# Reading a Minibinder's Interface with Thioredoxin

The starting design is a helical, 75-residue minibinder that lays its first helix across a surface made largely of loops. Its target is thioredoxin from Pseudomonadota.

Target sequence: MVNNVTDSSFKNEVLESDLPVMVDFWAEWCGPCKMLIPIIDEISKELQDKVKVLKMNIDENPKTPSEYGIRSIPTIMLFKNGEQKDTKIGLQQKNSLLDWINKSI

Starting design: DEERRRRERRDRRQRFYLASSTNPLEYRREEFGGDPERIRREKRRIARRVREFFEEHGDRPSEELARELDEISRQ

Computed backbone of the complex, before any changes:
Amino acid sequence: MVNNVTDSSFKNEVLESDLPVMVDFWAEWCGPCKMLIPIIDEISKELQDKVKVLKMNIDENPKTPSEYGIRSIPTIMLFKNGEQKDTKIGLQQKNSLLDWINKSI
Amino acid sequence: DEERRRRERRDRRQRFYLASSTNPLEYRREEFGGDPERIRREKRRIARRVREFFEEHGDRPSEELARELDEISRQ
């Protein structure tokens, strides 16, 4: 449902996006990341015209997490107009994320 | 070289695993009844698993990761 972004596509998909972009950083070994996926899918559907939602596998894409100082997962990062605007660390409840997103965009 | 790159990738993954596994214990204290000793015990268990990983591979953590593991052991 939510599309992947890579180190090579990050500039085009995230930094050059006309919409705010929320990026979910994850890995296969991360149980809490997998619990977050369905929540992110629901949010993507509910906010499809307001926020672009992507996910990045940190094992396959080492450069972007390093550039943004990501040290743990899940981490959710919000971008707007090519700039990092805010970051949430750890598993989050849907309503908490929706409230956070609406306040940030 | 190729072996150095493999060690760096393993070290990076273990650093992510350590931080990702211990951060929730700080943010979700109520799951442990707010008991600092129980939280410290869980962090030490996670750190021990990371050390065992390197021992099983005949390898050592980077200096940065070693400091993080030592810090948890002192808690």

Binder Phe16 sits among target Trp29, Ile58 and the loop from Ile70 to Ile73. Binder Arg13 and Tyr17 also lean on that tryptophan, while Arg12, Ser20 and Asn23 supply hydrogen bonds. From the third helix, binder Glu68 forms a salt bridge with target Arg71.

Every structure and outcome here is computed, not measured. Each variant makes one mutation in the incumbent, the best binder design so far.

## 1. Ala19→Leu

Is the Ala19→Leu variant predicted to be the better binder?

Result: No, predicted worse. Binder Ala19 rests against target Ser72, and with leucine no reliable pose emerges. The spot probably lacks room for a larger, branched side chain.

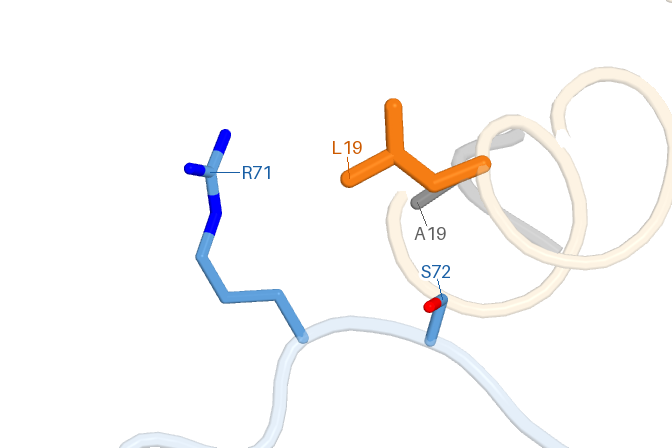
Ala19→Leu beside target Arg71 and Ser72, with the old side chain gray, the new one orange and target residues blue. Throughout, dashed lines are the polar contacts of just the one model drawn; only those that persist from model to model count as bonds in the text.

## 2. Arg13→Met

In what direction, if any, would Arg13→Met move binding?

Result: Downward, by prediction. Binder Arg13 lies against target Trp29, whereas the methionine variant cannot be placed with confidence. Aromatic rings attract cations, so greasiness alone may be a poor substitute.

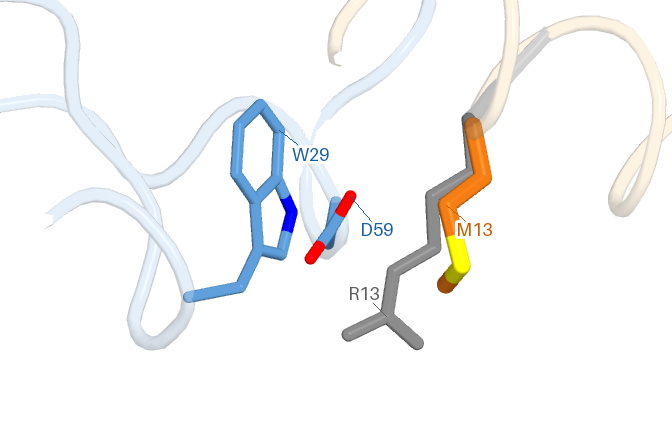
Arg13→Met, laid onto the incumbent's pose, near target Trp29 and Asp59.

## 3. Pro24→Phe

How would binding shift if the binder took on Pro24→Phe?

Result: It is predicted to strengthen greatly. Proline makes no lasting target contact, but phenylalanine meets target Pro32, and binder Tyr27 now reaches target Leu91. Added hydrophobic contact plausibly helps, as may removing a proline from the helix. This variant becomes the incumbent.

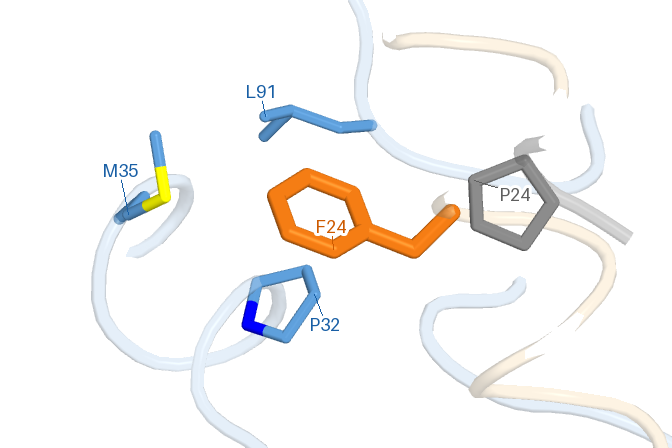
Pro24→Phe with target Pro32, Met35 and Leu91.

## 4. Asn23→Asp

Does Asn23→Asp improve complementarity at the interface?

Result: Yes, predicted binding improves. Both side chains hydrogen-bond to target Ser72, so the contacts alone do not explain the gain. A charged carboxylate may accept that bond more strongly than an amide. Asp23 joins Phe24 in the incumbent.

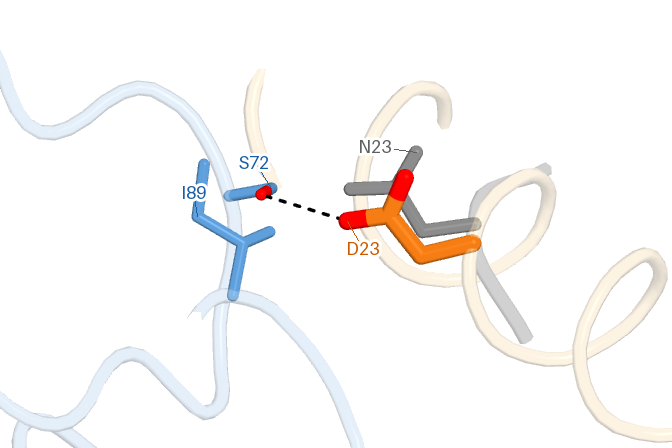
Asn23→Asp with target Ser72 and Ile89.

## 5. Phe16→Tyr

Is the Phe16→Tyr variant predicted to beat the incumbent?

Result: No, predicted comparable. Tyrosine keeps most of the ring's contacts, losing target Ile73 but adding a hydrogen bond to the backbone of target Ile70. Gain and loss may cancel, and the incumbent keeps phenylalanine.

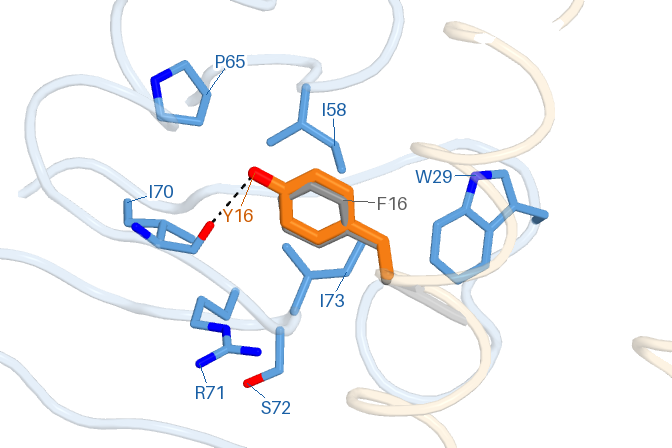
Phe16→Tyr among target Trp29, Ile58, Pro65 and Ile70 through Ile73.

## 6. Arg13→Phe

Which way, if any, would Arg13→Phe move binding?

Result: Sharply downward, as modelled. Arginine touches target Trp29, whereas phenylalanine meets target Ile58, Pro62, Pro65, Ser66 and Ile70 with the binder in a different pose. These new contacts apparently fail to make up for the arrangement they replace.

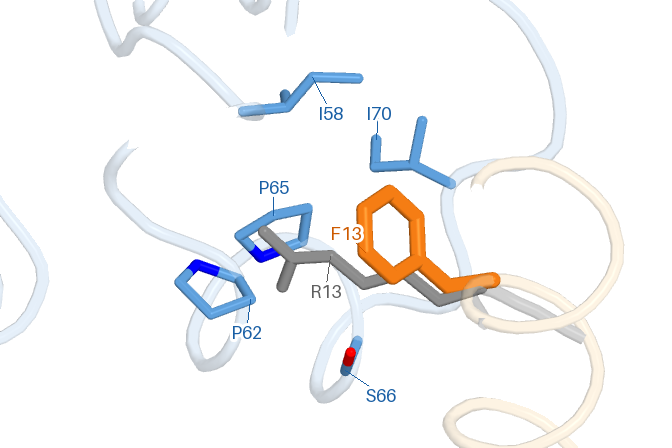
Arg13→Phe, with the old binder laid onto the new pose, near target Ile58, Pro62, Pro65, Ser66 and Ile70.

## 7. His57→Lys

How would binding respond to His57→Lys?

Result: It is not expected to shift. Neither residue at this position in the binder's second helix holds a target contact, which likely explains the indifference. Histidine stays.

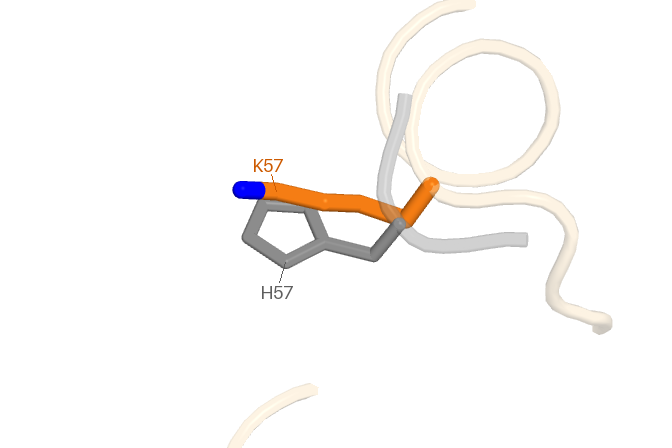
His57→Lys, with no target residue close enough to draw.

## 8. Tyr17→Ala

Does Tyr17→Ala improve the fit to the target?

Result: No, predicted binding worsens greatly. Alanine still touches target Trp29, as tyrosine does. A methyl group offers far less surface than an aromatic ring, however, so the surviving contact is probably worth much less.

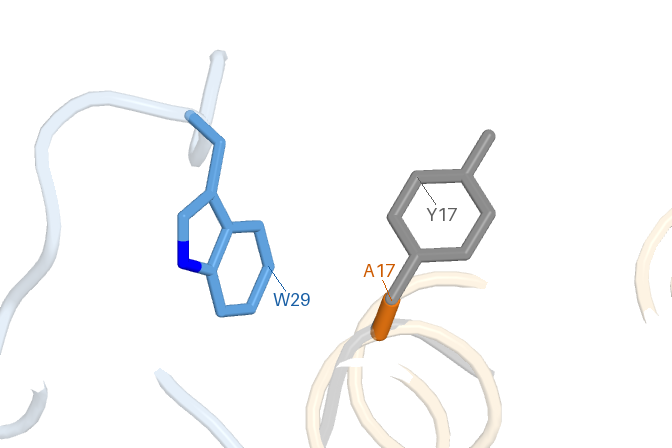
Tyr17→Ala beside target Trp29.

## 9. Phe32→Tyr

Is the Phe32→Tyr variant predicted to bind better?

Result: No, predicted comparable. Although this position belongs to the binder's first helix, neither ring steadily engages the target. The added hydroxyl seems to have nothing to offer the interface and is not kept.

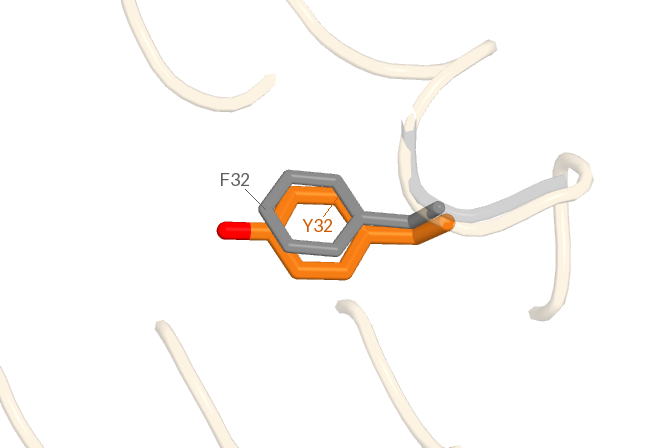
Phe32→Tyr, with no target residue within drawing distance.

## 10. Phe16→Asp

In what direction, if any, would Phe16→Asp take binding?

Result: Steeply downward, by prediction. Phenylalanine nestles among target Trp29, Ile58 and Ile70 through Ile73, while the aspartate variant finds no dependable placement. Burying a small, charged group among those largely hydrophobic neighbors is presumably costly.

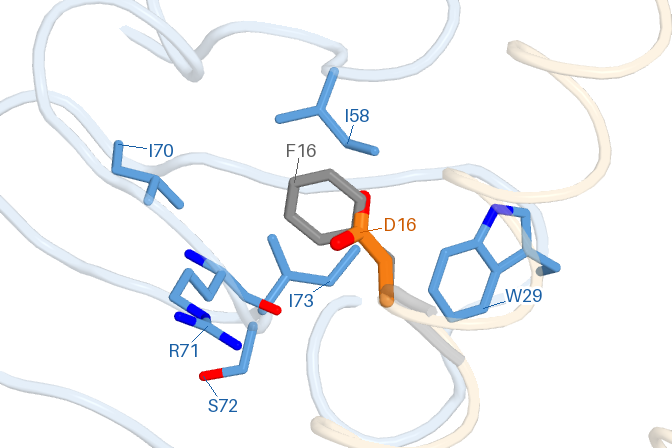
Phe16→Asp, laid onto the incumbent's pose, among target Trp29, Ile58 and Ile70 through Ile73.

## 11. Phe16→Ile

How would binding shift with Phe16→Ile?

Result: It is predicted to weaken greatly. Isoleucine retains most of phenylalanine's neighbors but loses target Ile70. Binder Arg12 trades its hold on target Ile58 and Pro62 for target Ser66, and binder Arg13 leaves target Trp29. Since tyrosine is tolerated, the site appears to need an aromatic ring's size and shape as well as hydrophobicity.

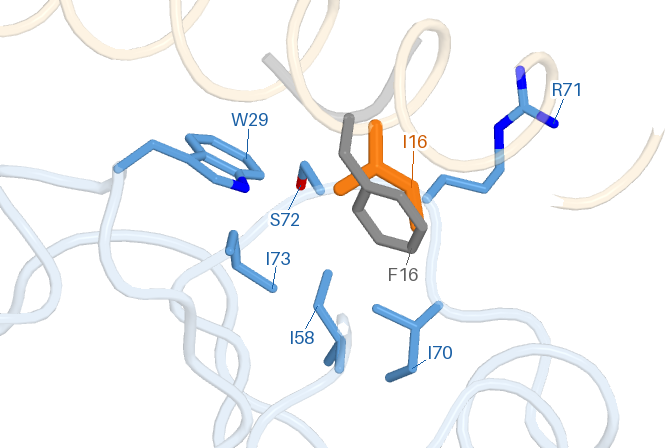
Phe16→Ile among target Trp29, Ile58 and Ile70 through Ile73.

## 12. Asp23→Tyr

Does Asp23→Tyr make the surfaces more complementary?

Result: No, computed binding is far worse. The hydrogen bond to target Ser72 disappears; tyrosine instead bonds to the backbone of target Ile89 and lies against Ile89 and Gly90. Asparagine and aspartate both engage the serine, suggesting that a short polar group suits this position.

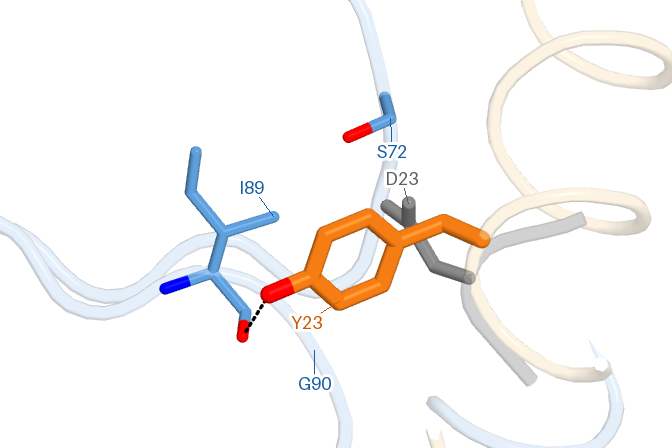
Asp23→Tyr with target Ser72, Ile89 and Gly90.

## 13. Ser20→Ile

Is the Ser20→Ile variant predicted to be the stronger binder?

Result: No, predicted far worse. Binder Ser20 fits against target Trp29 and Ile73 and hydrogen-bonds to the latter's backbone. With isoleucine, the pose becomes uncertain. Losing the hydroxyl and crowding a tight space could both contribute.

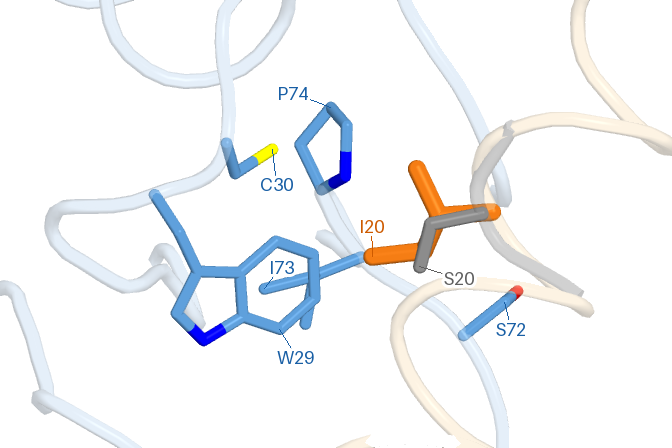
Ser20→Ile, laid onto the incumbent's pose, near target Trp29, Cys30, Ser72, Ile73 and Pro74.

## 14. Glu68→Thr

Which way, if any, would Glu68→Thr push binding?

Result: Neither way; predicted binding stays put. Binder Glu68, salt-bridged to target Arg71 in the starting design, only grazes it in the incumbent, and threonine makes no stable contact. There is apparently little to lose. The incumbent keeps glutamate.

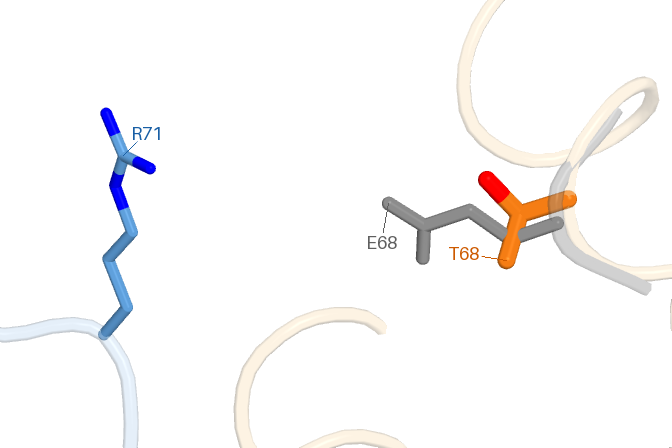
Glu68→Thr near target Arg71.

## 15. Arg12→Gln

How would binding change if the binder took on Arg12→Gln?

Result: It is expected to weaken severely. Arginine hydrogen-bonds to the backbone of target Ile58 and rests on target Pro62, while glutamine sustains no target contact. Glutamine can donate hydrogen bonds too, but it may be too short to reach.

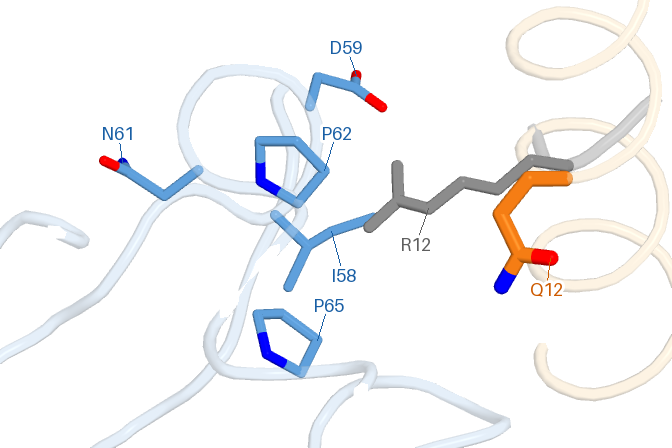
Arg12→Gln near target Ile58, Asp59, Asn61, Pro62 and Pro65.

## 16. Phe24→Leu

Does Phe24→Leu improve complementarity with the target?

Result: No, modelled binding worsens greatly. In the incumbent, Phe24 spans target Pro32 and Met35, whereas leucine reaches only the proline. Leucine is a good helix former, so phenylalanine's earlier gain probably involves its ring and not merely proline's removal.

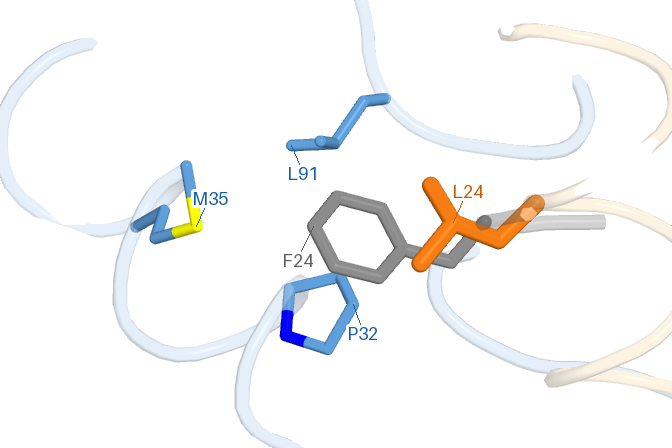
Phe24→Leu with target Pro32, Met35 and Leu91.

## 17. Arg15→Trp

Is the Arg15→Trp variant predicted to outdo the incumbent?

Result: No, predicted far worse. Binder Arg15 only brushes target Arg71, and tryptophan settles against it more fully. That pairing looks chemically reasonable, so the contacts leave the loss unexplained.

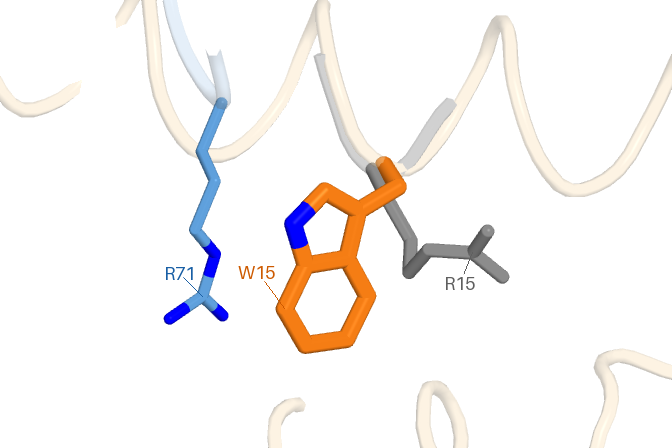
Arg15→Trp beside target Arg71.

## 18. Arg12→Pro

In what direction, if any, would Arg12→Pro move binding?

Result: Far downward, as computed. Arginine engages target Ile58 and Pro62, while the proline variant has no trustworthy pose. Proline may distort the helix, but glutamine also fares badly here, so losing arginine's contacts could be reason enough.

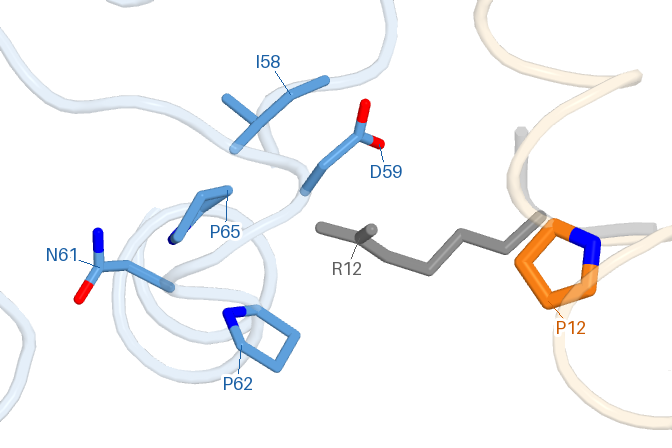
Arg12→Pro near target Ile58, Asp59, Asn61, Pro62 and Pro65.

## What this target wants

The best design overall carries Pro24→Phe and Asn23→Asp. Its interface is confidently modelled, and it is predicted to bind far better than the starting design.

Final design: DEERRRRERRDRRQRFYLASSTDFLEYRREEFGGDPERIRREKRRIARRVREFFEEHGDRPSEELARELDEISRQ

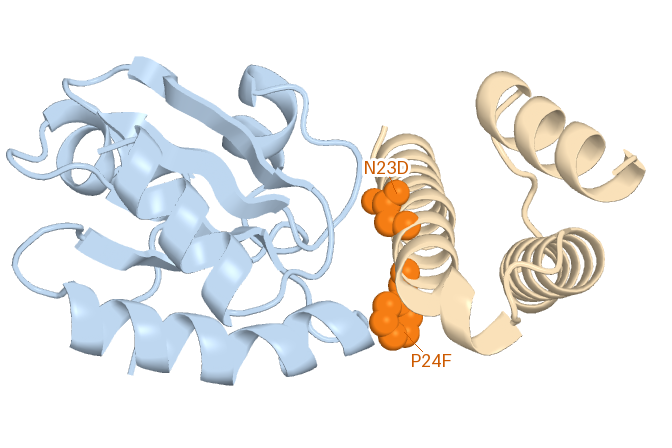
The final complex, with the target pale blue, the binder pale orange, and the side chains from Asn23→Asp and Pro24→Phe as orange spheres.

The predictions favor a single helix presenting aromatic rings to the target's hydrophobic patches. Binder position 16 takes phenylalanine or tyrosine among target Trp29, Ile58 and Ile70. Binder position 17 prefers tyrosine's broad surface against target Trp29, and position 24 does best with phenylalanine across target Pro32 and Met35. Binder Tyr27 also meets target Leu91, though no variant tests it separately.

Around the rings, the predictions favor well-placed polar groups: arginine at binder position 12 for the backbone of target Ile58, arginine at 13 against target Trp29, serine at 20 for the backbone of target Ile73, and aspartate at 23 for target Ser72.

The mutations tried at binder positions 32, 57 and 68 leave predicted binding about the same. The predictions argue against adding bulk at binder positions 15, 19, 20 or 23, removing the rings at 16, 17 or 24, and replacing the arginines at 12 or 13, even when the substitute picks up new contacts.